Engineer: The target is a bacterial alpha/beta fold hydrolase.

Target sequence: MADPVPAGPWKSAFADVNGLRMHYVEQGVGPLVLLLHGFPELWYSWRHQLPALAQAGYRAVAPDLRGYGRTGGSGSLADYSIRNLVADIQGLLDALGEKQSVLVGHDFGAVLAWNAALLAPERVRAVAALSNRLPSQAP

Starting antibody Fv: VH: QVQLVQSGAEVKKPGASVKVSCKASGYDFEVFFMHWVRQAPGQGLEWMGWIQPELGMTNFAQIFQGRVTLTRDTSISTAYMDLNRLKSDDTAVYYCARFLFYNPPIIKDDKFVWGAGTTVTVSS VL: DIQMTQSPSSLSASVGDRVTITCQASQDINILLNWYQQQPGKAPKLLIYDATNLHTGVPSRFSGSGSGTDFTFTISSLQPEDIGTYYCQQTSLTSTFGGGTKLEIK

Predicted starting complex, target first:
């Protein structure tokens, strides 16, 4: 059992997403910003960004990615393909009632955000990467 | 029983290129990153880069930018490393390795698997 | 990108000695650090993953500690079969290695 969600200005929730019961934490109203953690992080890595984005007029959402935190997952490696992780992101957008989102990612979360933009460009308004460990981009 | 089988030894002249192959079995090749690491004689391990086989996304160590190309053929579960403009100090053993970077605690599979290496000798 | 500074570069110790090797990362890598042993002519063998976890089949005399930027690898009582070169490896999205520690047994 994952640790309880610490008290804060945010709201904890679950959604049925791509065959997964995904945990996420949200704060604010406005255009959606998804905050994608790196590994072995959790939504908690975004605890300072959630209030800041909410105050700036955004709906900030930070999920626990498949296999982490309160979301959990299976022990089967096949469930953790990049394509399936992007399907999780799309399912979360559907559960949140949003057509598109800005995606903000840290480390592997940034790799996931870029792959979501590649595989589902109609769901991604913009990508912001937080880390100097990002993959090299082709010219 | 994850296996990474690499192509045989190569001897090259300075200025040439080399292409090393790495055939994977025992897991879903498209799902996981493939890494390339080299080791010059008497030297340490030097990471070169990775490729994500499903989408062909790559990342390289800065020292190899512009000289190394990583590719794959998903139909035969094979990754390739091309190194061009070879110099004598590129003489090394070149390893492919599956390093499992998406690594949630619930996964218990072998997370770090190496090939046996391919010796590349660059001599005039 | 991330530089791994490993020390010492070589050491010589007797059977039964406690051996300590360190790695320092140029930036925070959380716990994403592995330790390997490599014997001549062989591929590296994983000993410890994610800073502290013993790989299956690895003797309990091997241990690792640390997080963030500073990591330590320890052999509590050196055995003759522990000869080889030891490497740390960071796995925070890339995979850079320390310079290695050549361990000789006196």

Analyst: Every structure and outcome discussed here is computed, and none is measured.

Engineer: The first trial is heavy L55T/I106T, numbering sequentially along each chain. Heavy L55 in CDR-H2 rests against target I82, N115 and L119, and heavy I106 in CDR-H3 against target S74 and G75. What do threonines do?

Analyst: Predicted binding is about unchanged, so the starting design remains the parent. Heavy T55 leaves target I82 but hydrogen-bonds to N115, while heavy T106 bonds to target Y80 and the S74 backbone. The new polar contacts may simply offset the lost hydrophobic surface.

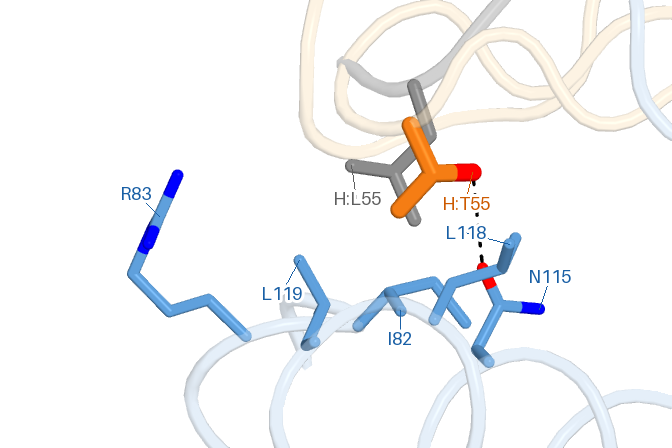
Heavy L55T, with the old side chain gray, the new one orange, and target residues including I82, N115 and L119 blue. These views use one predicted model apiece and draw its polar contacts as dashes; the description keeps to bonds found in a majority of the models.

Engineer: What about heavy M57Q/F101Q? Heavy M57 in CDR-H2 lies against target N115 and P135, and heavy F101 in CDR-H3 grazes target F39.

Analyst: The pair is predicted to improve binding and becomes the parent. Heavy Q57 stays against target P135 and hydrogen-bonds to N115, while heavy Q101 only brushes target F39 and F108. Pairing two amides is a plausible source of the gain, though neither swap is tried alone.

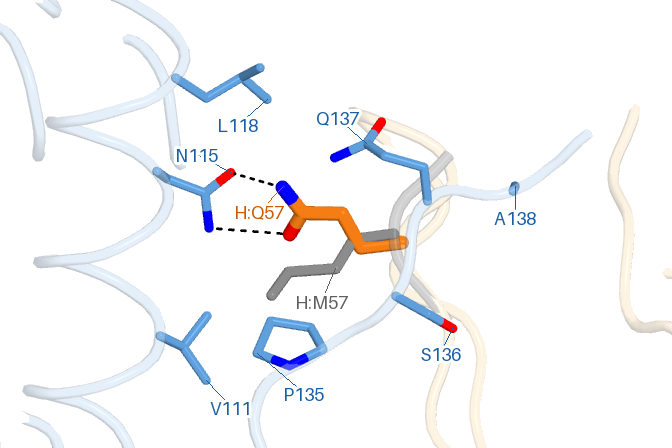
Heavy M57Q beside target N115 and P135.

Engineer: Heavy N59 in CDR-H2 touches target R133. How does heavy N59V fare?

Analyst: It scores level with the parent and is not kept. The valine contacts target P135 instead, apparently trading one modest contact for another.

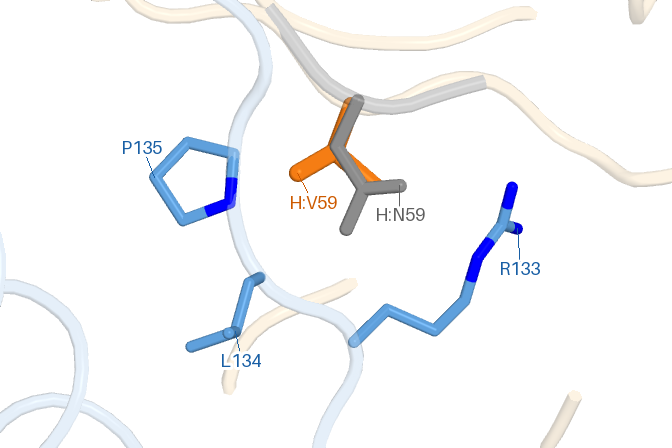
Heavy N59V with target R133, L134 and P135.

Engineer: Next is heavy I106P with light L93W. The isoleucine lies along target S74 and G75, and the leucine, in CDR-L3, meets target D107, V111 and N132.

Analyst: These are predicted to impair binding severely, so the parent stays. The complex is modelled too uncertainly to describe new contacts. Proline might distort CDR-H3, or tryptophan might crowd its site.

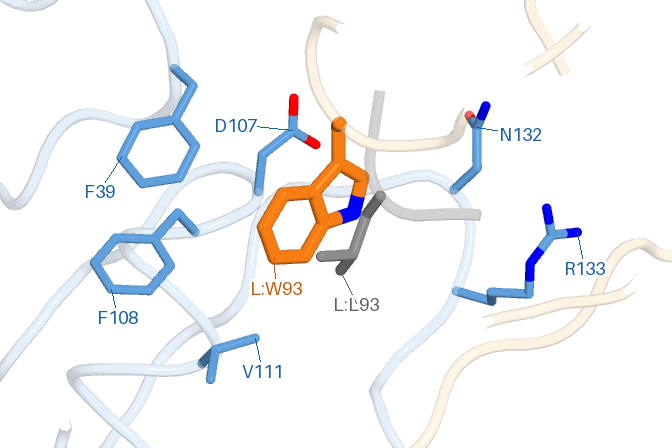
Light L93W among target D107, F108, V111 and N132.

Engineer: And heavy L55F/N103P? Heavy L55 now touches target I82 and L119. Heavy N103 in CDR-H3 contacts target F39, and its backbone hydrogen-bonds to target Y68.

Analyst: That scores below the parent and is dropped. Heavy F55 keeps only target L119, and heavy P103 scarcely reaches target F39 and Y68. Neighboring heavy E54 also loses its packing against target S81 and I82. Both loops may sit less snugly, and either swap could be responsible.

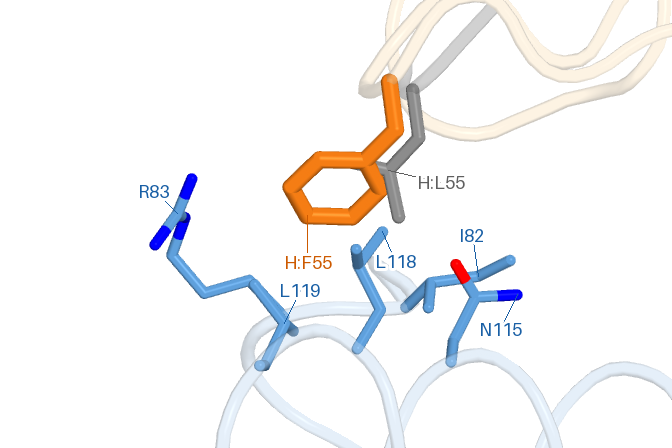
Heavy L55F near target I82, N115 and L119.

Engineer: What happens with heavy Q57H/P105M? The glutamine bonds to target N115 and touches P135, and the proline, in CDR-H3, leans on target Y68.

Analyst: Affinity is expected to fall sharply, and neither swap is kept. Heavy H57 hydrogen-bonds to target N115 and Q137, while heavy M105 contacts target F39 instead of Y68. The contacts do not readily explain so large a drop, though losing the proline may loosen the loop.

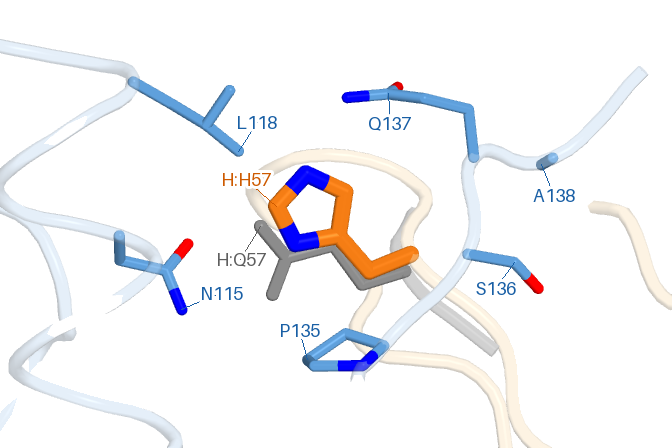
Heavy Q57H with target N115, P135 and Q137.

Engineer: Now heavy E54N with light L32E. Heavy E54 in CDR-H2 lies along target S81 to R83, hydrogen-bonds to the I82 and R83 backbone, and forms a salt bridge with R83. Light L32 in CDR-L1 touches target F39 and P40.

Analyst: The combination is predicted to destabilize the complex greatly and is discarded. Heavy N54 merely grazes target I82, and heavy Q57 loses its bond to target N115. Light E32 keeps target F39 but sits near the like-charged D107. Lost anchoring and added repulsion could both contribute.

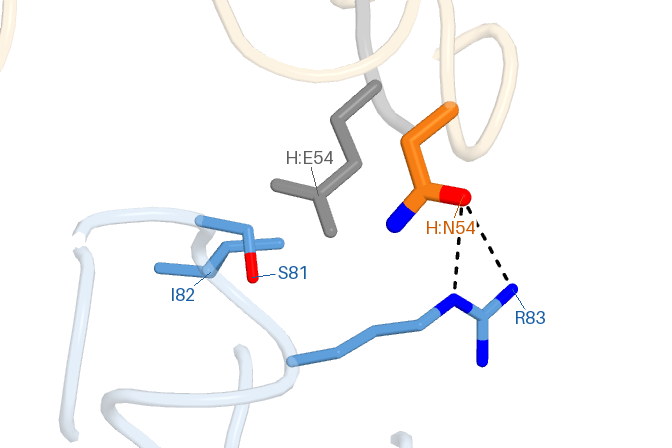
Heavy E54N beside target S81, I82 and R83.

Engineer: What does heavy Q57K do alone, replacing the glutamine that meets target N115 and P135?

Analyst: It scores far below the parent, so glutamine stays. The lysine finds no stable contact, and nearby heavy W50, Q52 and G56 lose contacts with target P135, I82 and A138, respectively. A long, charged side chain seems to suit this site poorly and to unsettle the surrounding loop.

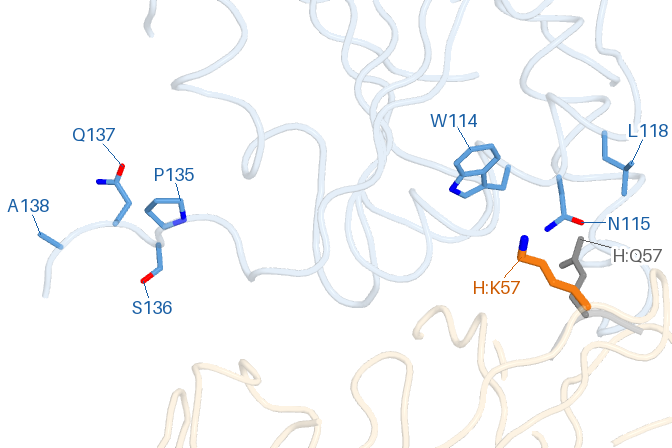
Heavy Q57K near target N115, P135 and A138.

Engineer: Consider heavy Y102F with light S92P. The tyrosine, in CDR-H3, sits among target Y68, Y80, L85 and F108 and bonds to the R66 backbone. The serine, in CDR-L3, hydrogen-bonds to target D107.

Analyst: This is expected to reduce affinity, and the parent stands. Heavy F102 retains the ring's contacts and adds target L65, but has no hydroxyl to offer R66. Light P92 only skims target D107. Each swap removes a hydrogen bond, so the cost could come from either.

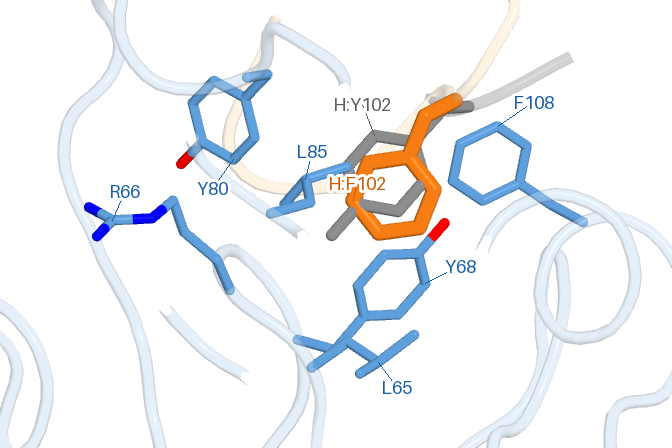
Heavy Y102F among target R66, Y68, Y80, L85 and F108.

Engineer: How about heavy Q52M/P53N in CDR-H2? Heavy Q52 touches target I82, while heavy P53 has no consistent target contact.

Analyst: They are predicted to stabilize the complex, and both carry forward. Heavy M52 still meets target I82, and heavy N53 has no steady partner. Heavy Y102 gains packing against target R66, while contacts with target S136, A138 and P139 disappear. Methionine may match the nonpolar isoleucine better, or removing proline may let the loop settle.

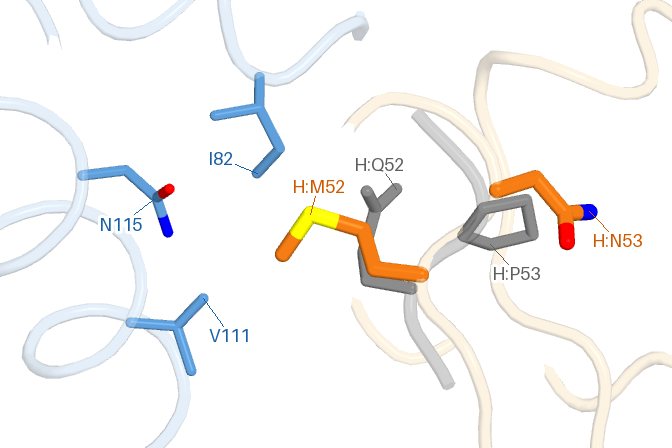
Heavy Q52M/P53N with target I82, V111 and N115.

Engineer: Heavy I107 in CDR-H3 contacts target G75, L77 and Y80. What comes of heavy I107V?

Analyst: Expected affinity hardly moves, and isoleucine stays. Valine reaches the same residues, suggesting that the extra carbon matters little.

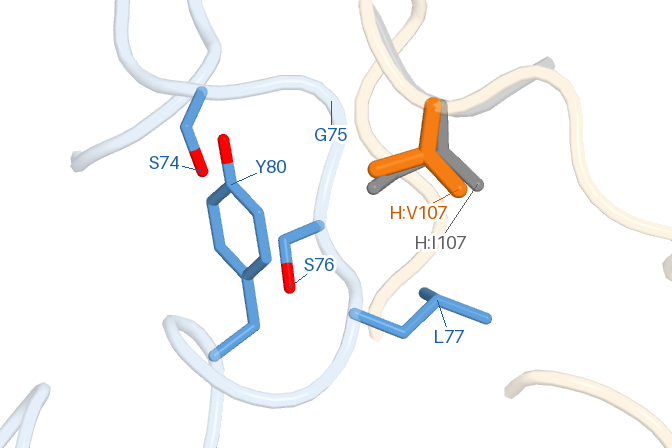
Heavy I107V beside target G75, L77 and Y80.

Engineer: And heavy E30Q in CDR-H1, where the glutamate has no lasting contact with the target?

Analyst: Predicted binding is essentially the same, so the parent is retained. Glutamine makes no lasting contact either, and the charge here appears unimportant.

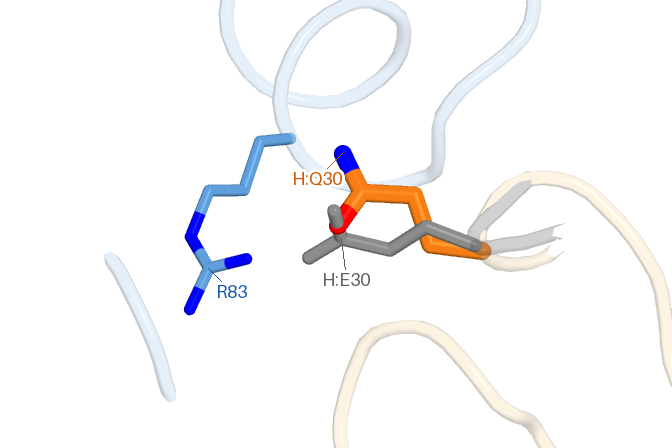
Heavy E30Q with target R83.

Engineer: Next comes heavy E54G/N103H. Heavy E54 holds target S81 to R83 through packing, backbone bonds and its salt bridge, and heavy N103 rests on target F39.

Analyst: The pair is predicted to impair binding greatly and is set aside. Heavy G54 makes only glancing contact with target R83, as heavy H103 does with target Y68. Light S92 also loses its bond to target D107. Glycine cannot replace a carboxylate's interactions, which likely matters, although the histidine may share the blame.

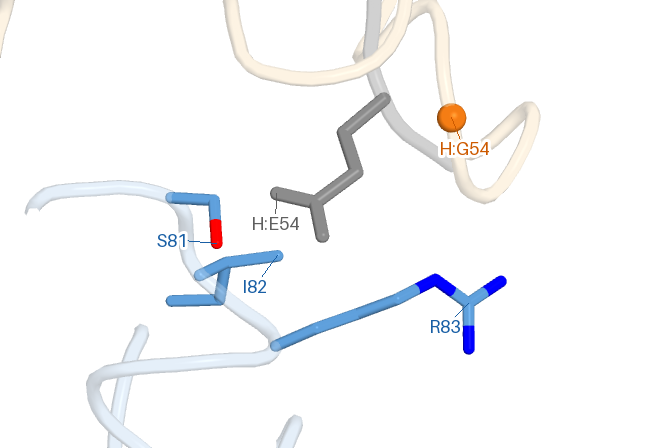
Heavy E54G beside target S81, I82 and R83.

Engineer: What about heavy D110N with light L32K? The aspartate, in CDR-H3, has no steady target contact, and the leucine touches target F39.

Analyst: This is expected to enhance affinity and gives a new parent. Light K32 still lies against target F39, hydrogen-bonds to its backbone and forms a salt bridge with D107, which loses its bond to light S92. Heavy N110 remains unengaged. Charge complementarity would fit both this result and the earlier one with glutamate at light 32, though each comes with a second swap.

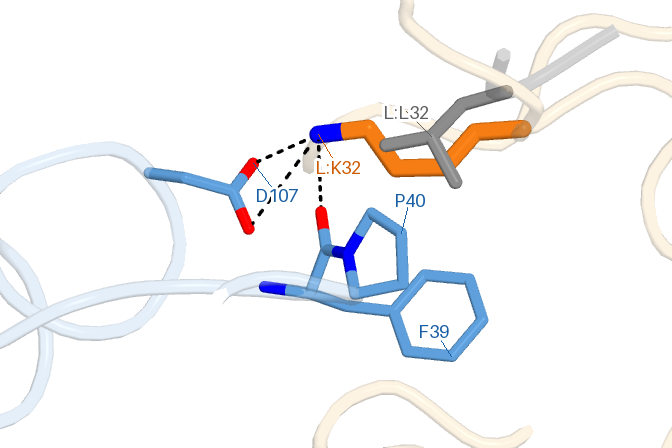
Light L32K with target F39, P40 and D107.

Engineer: Now heavy E54P with light L93K. The glutamate still has its backbone bonds and salt bridge at target I82 and R83, and the leucine contacts target D107 and V111.

Analyst: The design scores far below the parent and goes no further. Heavy P54 has no stable contact, and heavy M52 and L55 both leave target I82. Light K93 bonds to target S131 rather than pairing with D107. Heavy E30 picks up a salt bridge with target R83, apparently without compensating. Losing heavy E54 is again a likely contributor.

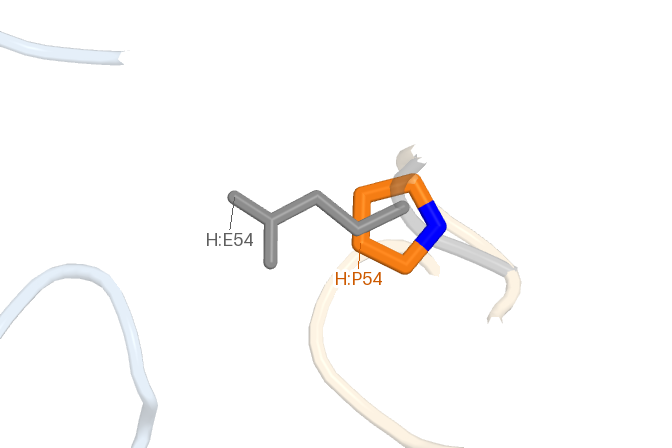
Heavy E54P, with the old binder laid onto the new pose and no target residue near enough to draw.

Engineer: How do heavy N103P and light L93W behave together? The asparagine touches target F39 and bonds through its backbone to target Y68, and the leucine meets target D107 and V111.

Analyst: They are predicted to destabilize the complex, so the parent remains. Heavy P103 keeps both contacts this time. Light W93 keeps target V111 and trades D107 for packing and a hydrogen bond with N132, while heavy Q101 loses target F108. The contacts offer no clear explanation, though loop strain or excess bulk is possible.

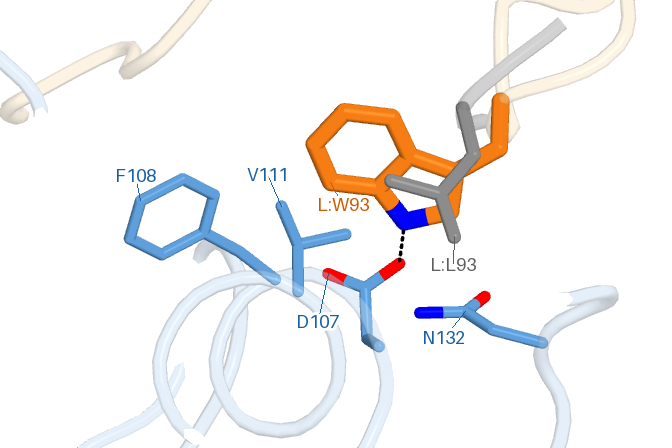
Light L93W near target D107, V111 and N132.

Engineer: Heavy F99 in CDR-H3 has no steady contact with the target. What does heavy F99V do?

Analyst: It is predicted to improve binding and is kept. Valine does not engage the target either. Elsewhere, heavy D28 gains target L77 and heavy F33 gains target F108, while heavy V31 and E54 shed some packing. The effect appears indirect, perhaps because a smaller side chain lets neighboring loops reseat.

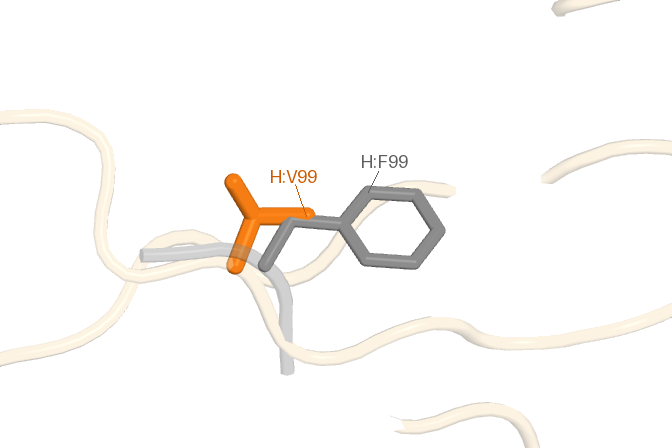
Heavy F99V, with no target residue close enough to draw.

Engineer: Which design is best overall?

Analyst: That one, carrying heavy Q52M/P53N/M57Q/F99V/F101Q/D110N and light L32K. Its predicted binding is far better than the starting design's, and its interface is modelled with confidence.

Final sequence: VH: QVQLVQSGAEVKKPGASVKVSCKASGYDFEVFFMHWVRQAPGQGLEWMGWIMNELGQTNFAQIFQGRVTLTRDTSISTAYMDLNRLKSDDTAVYYCARVLQYNPPIIKDNKFVWGAGTTVTVSS VL: DIQMTQSPSSLSASVGDRVTITCQASQDINIKLNWYQQQPGKAPKLLIYDATNLHTGVPSRFSGSGSGTDFTFTISSLQPEDIGTYYCQQTSLTSTFGGGTKLEIK

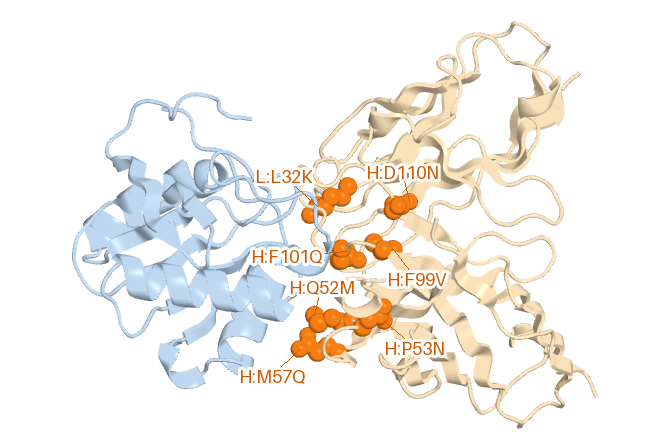
The whole final complex, with the target pale blue, the binder pale orange and side chains that differ from the start as orange spheres.

Engineer: What does this target want from a binder?

Analyst: The predictions favor a CDR-H3 centered on tyrosine at heavy 102, with its ring among target Y68, Y80, L85 and F108 and its hydroxyl at the R66 backbone. Prolines at heavy 104 and 105 lie against target Y68, and either isoleucine or valine at heavy 107 covers target L77 and Y80. Away from the target, valine is preferred to phenylalanine at heavy 99.

Around that core, they favor glutamate at heavy 54 for target R83 and the adjoining backbone, a neutral amide at heavy 57 for target N115, and methionine at heavy 52 against target I82. On the light chain, they favor lysine at 32 for target F39 and D107, and leucine at 93 against target V111.

They argue against lysine at heavy 57. They also disfavor replacing heavy E54, placing an acid beside target D107, putting tryptophan or lysine at light 93, and adding or removing prolines at the tip of CDR-H3. Those cautions, like most of the preferences above, rest on paired swaps and so are less certain for any single position.